The starting design is a helical minibinder of 90 residues, modelled against the bacterial spermidine/putrescine import ATP-binding protein PotA.

Target sequence: MAAVELHSVSKQFGKVWAARNVSLSVNPGEFLSLLGPSGCGKTTTLRLIAGFEQATAGHVYIAGEDVTDRPAFKRNIGMVFQHYALFPHMTVHQNVAFGLRMRGVPKSEIDARVARVLALVRLSGLEDRYHRQLSGGQQQRVALARALVIEPQVLLLDEPLSNLDAKLREEMRVELKQIQQQIGITTVFVTHDQEEALTLSDRVVVMNHGEIVQQGSPIEVYERPAHSFVAGFIGQSNLFRGHVVGQEDGLTRVRAESGLSVLARTDPPVAPGSRVLVVIKQSRVRIGASDAASNVFTASLEFVNYLGPTVQYLCKVGEARLAASLSNETGAPAFRPGERVILSWRPEDCLLLKE

Starting design: DPEEAYKILEKLFDKYDMEKVNDFLQIVKIYLDEGKKSFDEVMEIVEKQKELSKFVKENLSEEKLERLKKAYEKGDIEEFQLAFYKELLK

The binder's second helix runs along the target's Phe73, Phe52, Phe81 and Tyr84, while its first helix covers the target's Met90, Phe98 and Met102. All structures and effects described here are computed, not measured. Each round makes replacements in the reference, the best design so far.

In the binder, Glu19 touches the target's Phe73 and Met102, and Lys29 its Tyr84. Is binding lost with Glu19→Phe + Lys29→Ala?

No, predicted binding improves, and this becomes the reference. Phe19 keeps the old partners and adds the target's Arg103, while Ala29 still meets Tyr84. A ring may suit this largely greasy patch better than a carboxylate, though either replacement could be responsible.

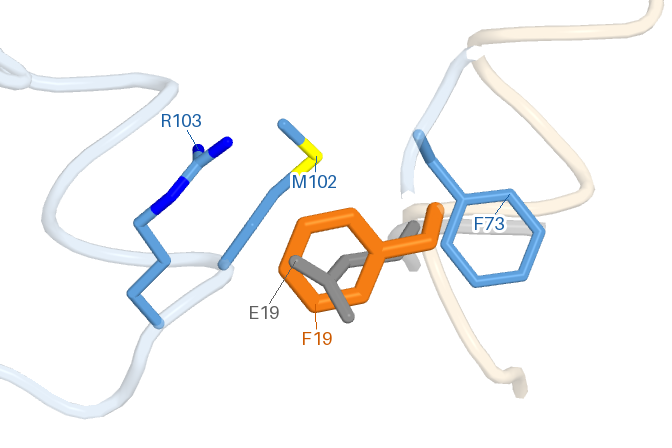
Glu19→Phe beside the target's Phe73, Met102 and Arg103, with the old side chain gray, the new one orange and target residues blue. In every panel, a dashed line is a polar contact in that particular model; some don't hold up in repeat predictions, and the text doesn't count them.

The binder's Phe19 lies against the target's Phe73, Met102 and Arg103, and Gln26 against its Phe52 and Tyr84. Does Phe19→Leu + Gln26→Phe help or harm?

Neither, really: predicted binding is about the same, and the reference stays. Leu19 keeps the same partners, while Phe26 trades the target's Tyr84 for its Phe81. One nonpolar contact seems to stand in for another.

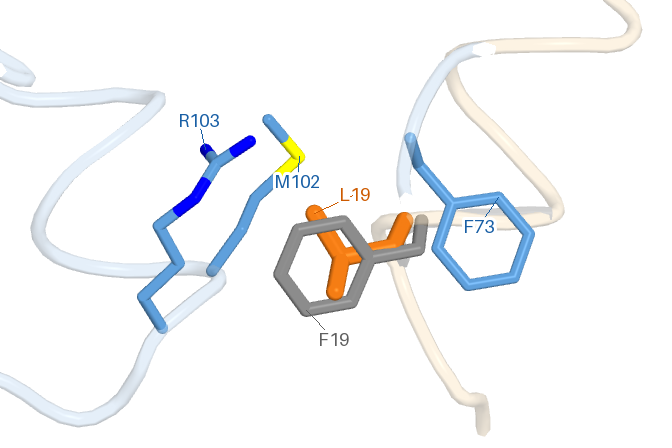
Phe19→Leu with the target's Phe73, Met102 and Arg103.

The binder's Asp23 hydrogen-bonds to the backbone of the target's Phe73, and Glu34 forms a salt bridge with its Arg47. Which binds more tightly, the Asp23→Glu + Glu34→Arg variant or the reference?

The reference, by a wide predicted margin. The longer Glu23 loses the hydrogen bond and only grazes the target. Arg34 finds the target's Asp158, Thr43 and Gln82, but brings positive charge close to Arg47, a repulsion that may outweigh those gains.

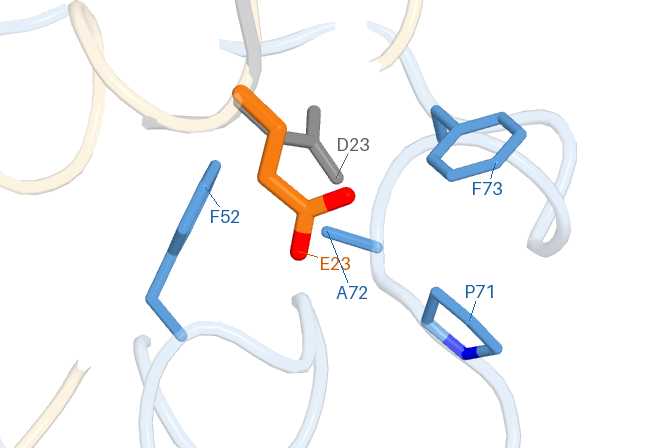
Asp23→Glu with the target's Phe52, Pro71, Ala72 and Phe73.

The binder's Asn22 touches the target's Phe98, Ile30 its Phe52 and Phe81, and Ile77 its His83. Is complex formation favored or disfavored by Asn22→Tyr + Ile30→Met + Ile77→Lys?

Disfavored in the prediction, so none is kept. Tyr22 adds the target's Phe87 and Met102, Met30 trades Phe52 for Arg47, and Lys77 only brushes His83 and Tyr84. The binder's Asp33 also loses a hydrogen bond to the target's His83. No single cause stands out.

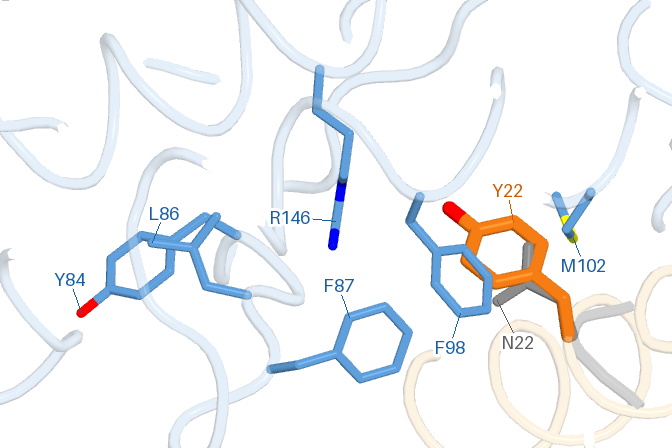
Asn22→Tyr among target residues including Phe87, Phe98 and Met102.

The binder's Ile30 rests on the target's Phe52 and Phe81, Tyr31 hydrogen-bonds to its Glu53, and Gln81 to its Leu86 backbone. How would Ile30→Val + Tyr31→Arg + Gln81→Phe change the interaction?

It is expected to weaken it, and the reference stands. The smaller Val30 loses the target's Phe52. Arg31 pairs with Glu53 but approaches the like-charged Arg47. The binder's new Phe81 meets the target's Phe87 and Pro88, yet cannot make a side-chain hydrogen bond. Each could carry a cost.

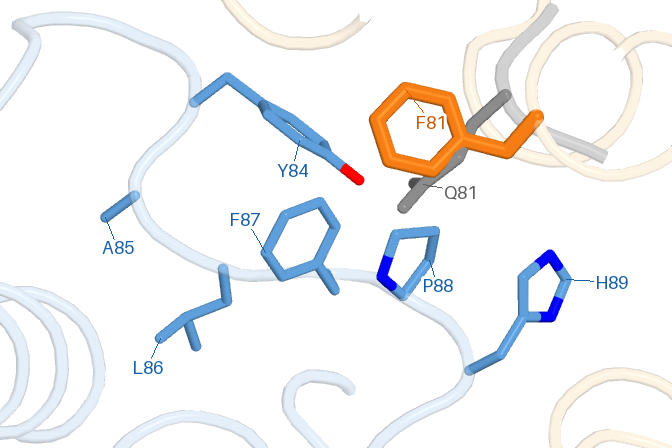
The binder's Gln81→Phe near the target's Leu86, Phe87 and Pro88.

The binder's Asp33 hydrogen-bonds to the target's His83, which Ile77 also touches, and Lys48 sits near the target's Lys11. Is binding lost with Asp33→Ala + Lys48→Glu + Ile77→Lys?

No, the model predicts a gain, and all three enter the reference. Glu48 turns a repulsion into a salt bridge with Lys11, the likeliest explanation, though it is not tested alone. Ala33 still touches His83, and Lys77 lies against the target's His83 and Tyr84.

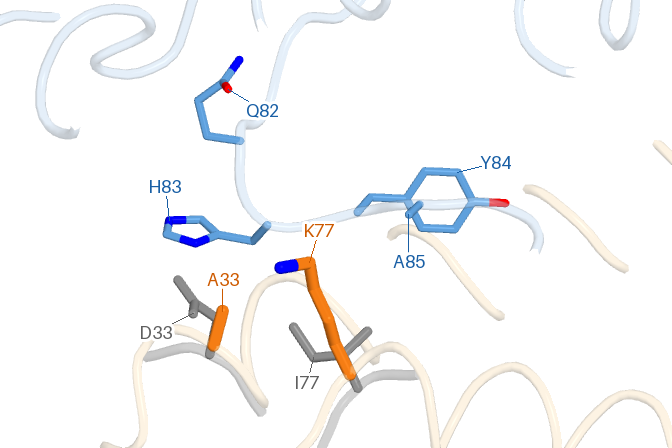
Ile77→Lys and Asp33→Ala near the target's His83 and Tyr84.

The binder's Glu34 pairs with the target's Arg47, while Gln81 now just skims its Tyr84, Leu86 and Phe87. Does Glu34→Phe + Gln81→Met help or harm?

It harms predicted binding severely, and the pair is dropped. The model cannot place the binder reliably, so new contacts are unknown. Removing the salt bridge is a plausible cause, consistent with the earlier setback involving Arg34.

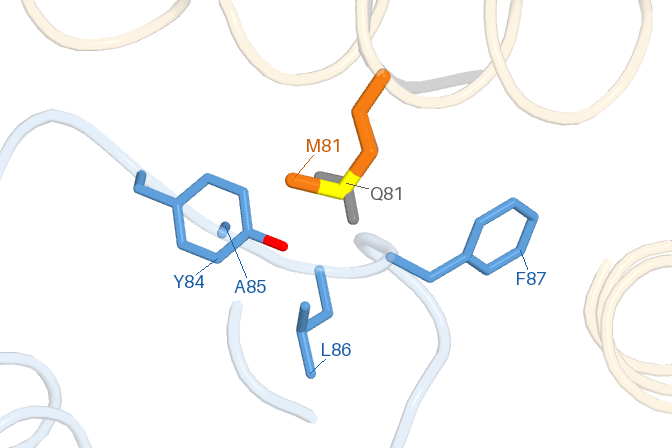
Gln81→Met, laid onto the earlier design's pose, near the target's Tyr84, Leu86 and Phe87.

The binder's Phe19 touches the target's Phe73, Met102 and Arg103, and Asp23 bonds to the Phe73 backbone. Which binds more tightly, the Phe19→Arg + Asp23→Phe variant or the reference?

Neither; they look equivalent in the model, so the reference stays. Arg19 keeps Phe73 and Met102 but loses Arg103. Phe23 spreads over the target's Phe52, Pro71, Ala72 and Phe73, perhaps making up in packing for the lost hydrogen bond.

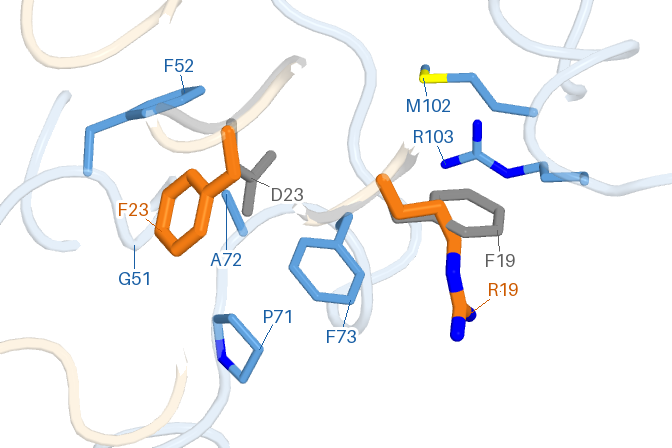
Asp23→Phe and Phe19→Arg with target residues including Phe52, Phe73 and Met102.

The binder's Ile27 touches the target's Phe52, Ala29 its Tyr84, and Glu78 its Pro88. Is complex formation favored or disfavored by Ile27→Met + Ala29→Glu + Glu78→Lys?

Strongly disfavored, by prediction, and none is carried forward. No dependable arrangement of the complex emerges, leaving no contacts to explain the result.

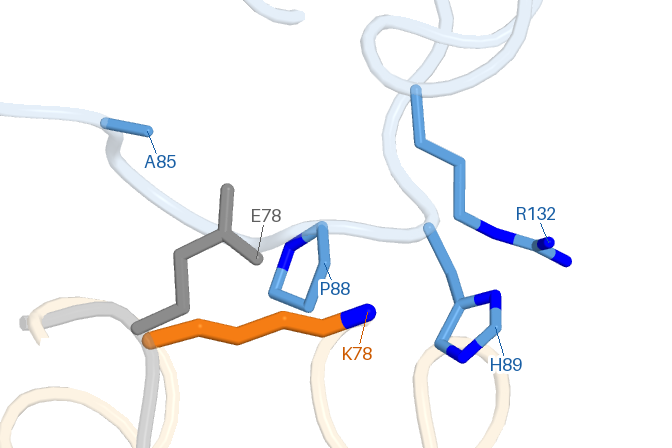
Glu78→Lys, laid onto the earlier design's pose, near the target's Pro88, His89 and Arg132.

The binder's Tyr31 hydrogen-bonds to the target's Glu53, and Glu48 pairs with its Lys11. How would Tyr31→Phe + Glu48→Asp change the interaction?

It would weaken it greatly, the model suggests, so the reference holds. Lacking the hydroxyl, Phe31 hardly touches the target's Glu53 and Arg47. The shorter Asp48 meets the target's Gln54 and loses the salt bridge. These small changes probably cost so much because both remove a polar link.

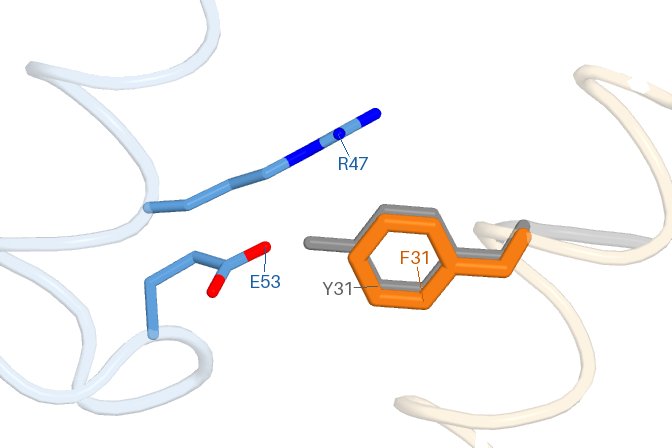
Tyr31→Phe with the target's Arg47 and Glu53.

The binder's Phe19 sits against the target's Phe73, Met102 and Arg103, and Ile30 against its Phe52 and Phe81. Is binding lost with Phe19→His + Ile30→Met?

No, computed binding strengthens, giving a new reference. His19 keeps those partners and adds a hydrogen bond to the Met102 backbone. Met30 reaches the target's Arg47 while holding both phenylalanines. Either may contribute; Met30 also appeared in a weaker variant, so its value may depend on its neighbors.

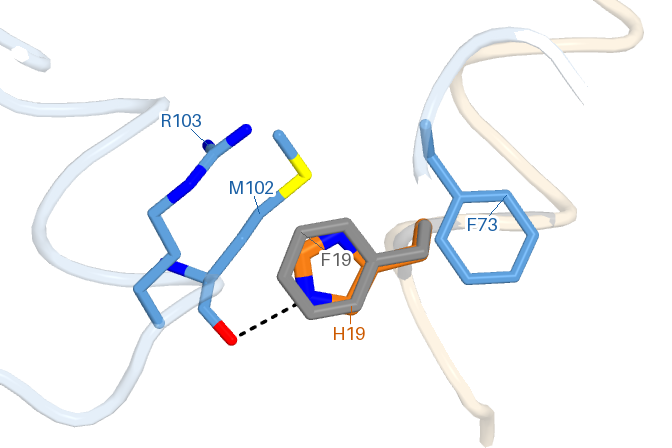
Phe19→His with the target's Phe73, Met102 and Arg103.

The binder's Ala33 touches the target's His83, and Ile45 the target's Phe13. Does Ala33→Leu + Ile45→Leu help or harm?

Neither, as far as the prediction shows, and the reference is unchanged. Each leucine keeps its predecessor's partner, suggesting that these spots accept more than one nonpolar shape.

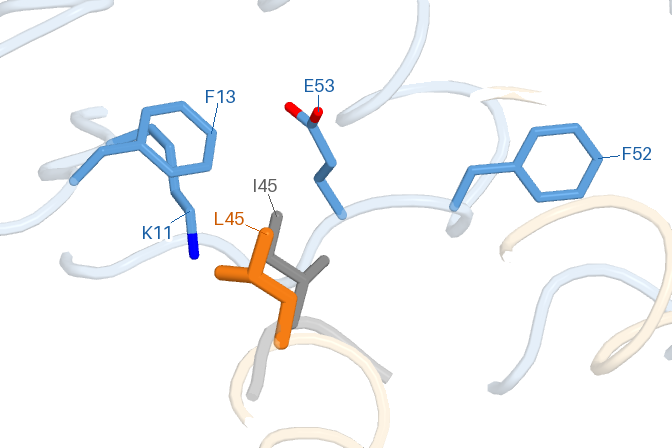
Ile45→Leu near the target's Lys11, Phe13, Phe52 and Glu53.

The binder's Met30 contacts the target's Arg47, Phe52 and Phe81, while the loop residue Gln49 touches its Pro71 and bonds to its Asp69 backbone. Which binds more tightly, the Met30→Gln + Gln49→Thr variant or the reference?

The reference is predicted to, and it stays. Gln30 loses Arg47 and sets a polar amide against the aromatic rings. Thr49 only grazes the target's Gly51, perhaps being too short to reach the former partners.

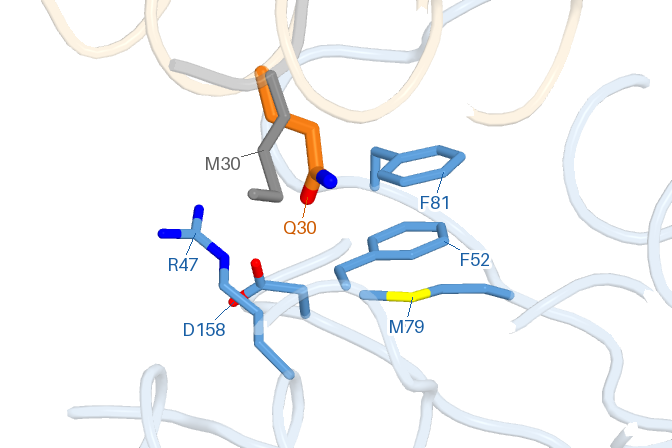
Met30→Gln near the target's Arg47, Phe52 and Phe81.

The binder's Gln26 lies on the target's Phe52 and Phe81, and Gln49 contacts its Asp69 backbone and Pro71. Is complex formation favored or disfavored by Gln26→Phe + Gln49→Asp?

Heavily disfavored in the model, which finds no trustworthy placement, so both are discarded. Phe26 was tolerated earlier, casting suspicion on Asp49, which cannot donate a hydrogen bond as glutamine does. Phe26 might also crowd the binder's newer Met30.

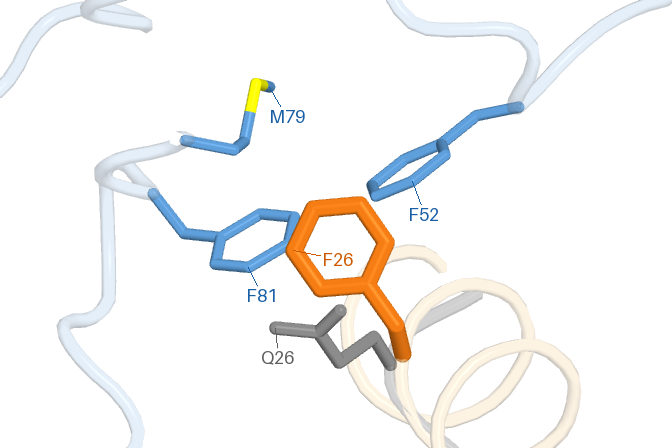
Gln26→Phe, laid onto the earlier design's pose, near the target's Phe52, Met79 and Phe81.

The binder's Leu9 touches the target's Met90 and Phe98, the binder's Phe13 covers Phe98, Arg101 and Met102, and His19 bonds to the Met102 backbone. How would Leu9→Val + Phe13→Asn + His19→Phe change the interaction?

It would weaken it, according to the prediction. Val9 keeps its partners, but Asn13 makes no lasting contact, and Phe19 packs without the hydrogen bond. Uncovering the hydrophobic patch and losing that bond probably both matter.

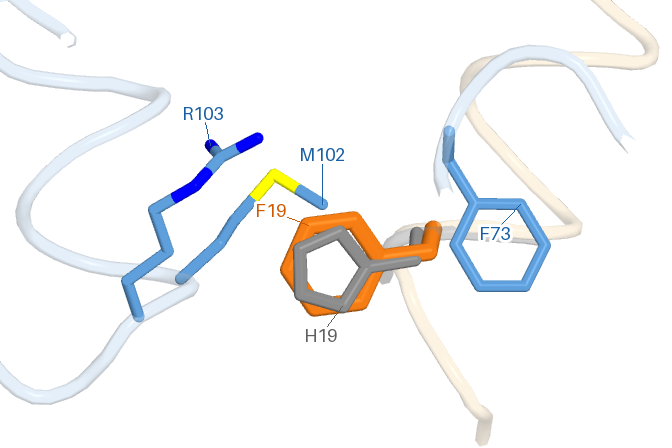
His19→Phe with the target's Phe73, Met102 and Arg103.

The best design overall is the reference from round eleven, carrying Glu19→His + Lys29→Ala + Ile30→Met + Asp33→Ala + Lys48→Glu + Ile77→Lys. It is predicted to bind far better than the start, with a confidently modelled interface.

Final design: DPEEAYKILEKLFDKYDMHKVNDFLQIVAMYLAEGKKSFDEVMEIVEEQKELSKFVKENLSEEKLERLKKAYEKGDKEEFQLAFYKELLK

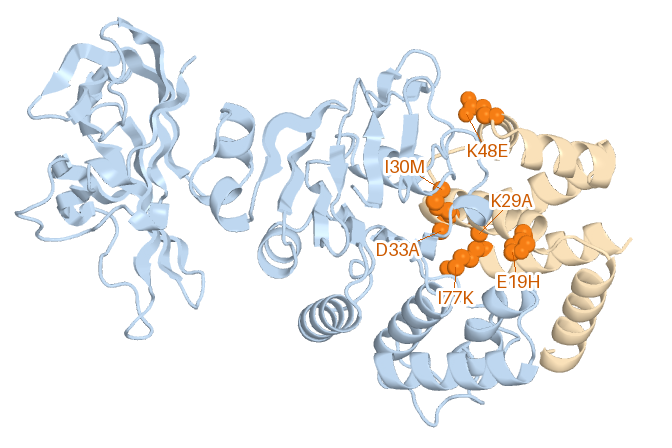
The final complex, with the target pale blue, the binder pale orange and side chains that differ from the start as orange spheres.

What does this target want from a binder? The predictions favor nonpolar cover for its exposed hydrophobic residues: binder Leu9 and Phe13 over the target's Phe98, and Ile27 and Met30 at its Phe52. Binder position 19 accepts several side chains, with histidine offering both packing and a backbone hydrogen bond; positions 23, 33 and 45 also allow some variety.

They also favor polar partners of the right charge and reach: binder Glu34 for the target's Arg47, Glu48 for its Lys11, Tyr31 for its Glu53, and Gln49 for its Asp69 backbone. Although every replacement was tested alongside others, the predictions argue against placing positive charge near the target's Arg47 or Lys11, shortening binder residues 48 or 49, removing the Tyr31 hydroxyl, or putting polar side chains at binder positions 13 and 30.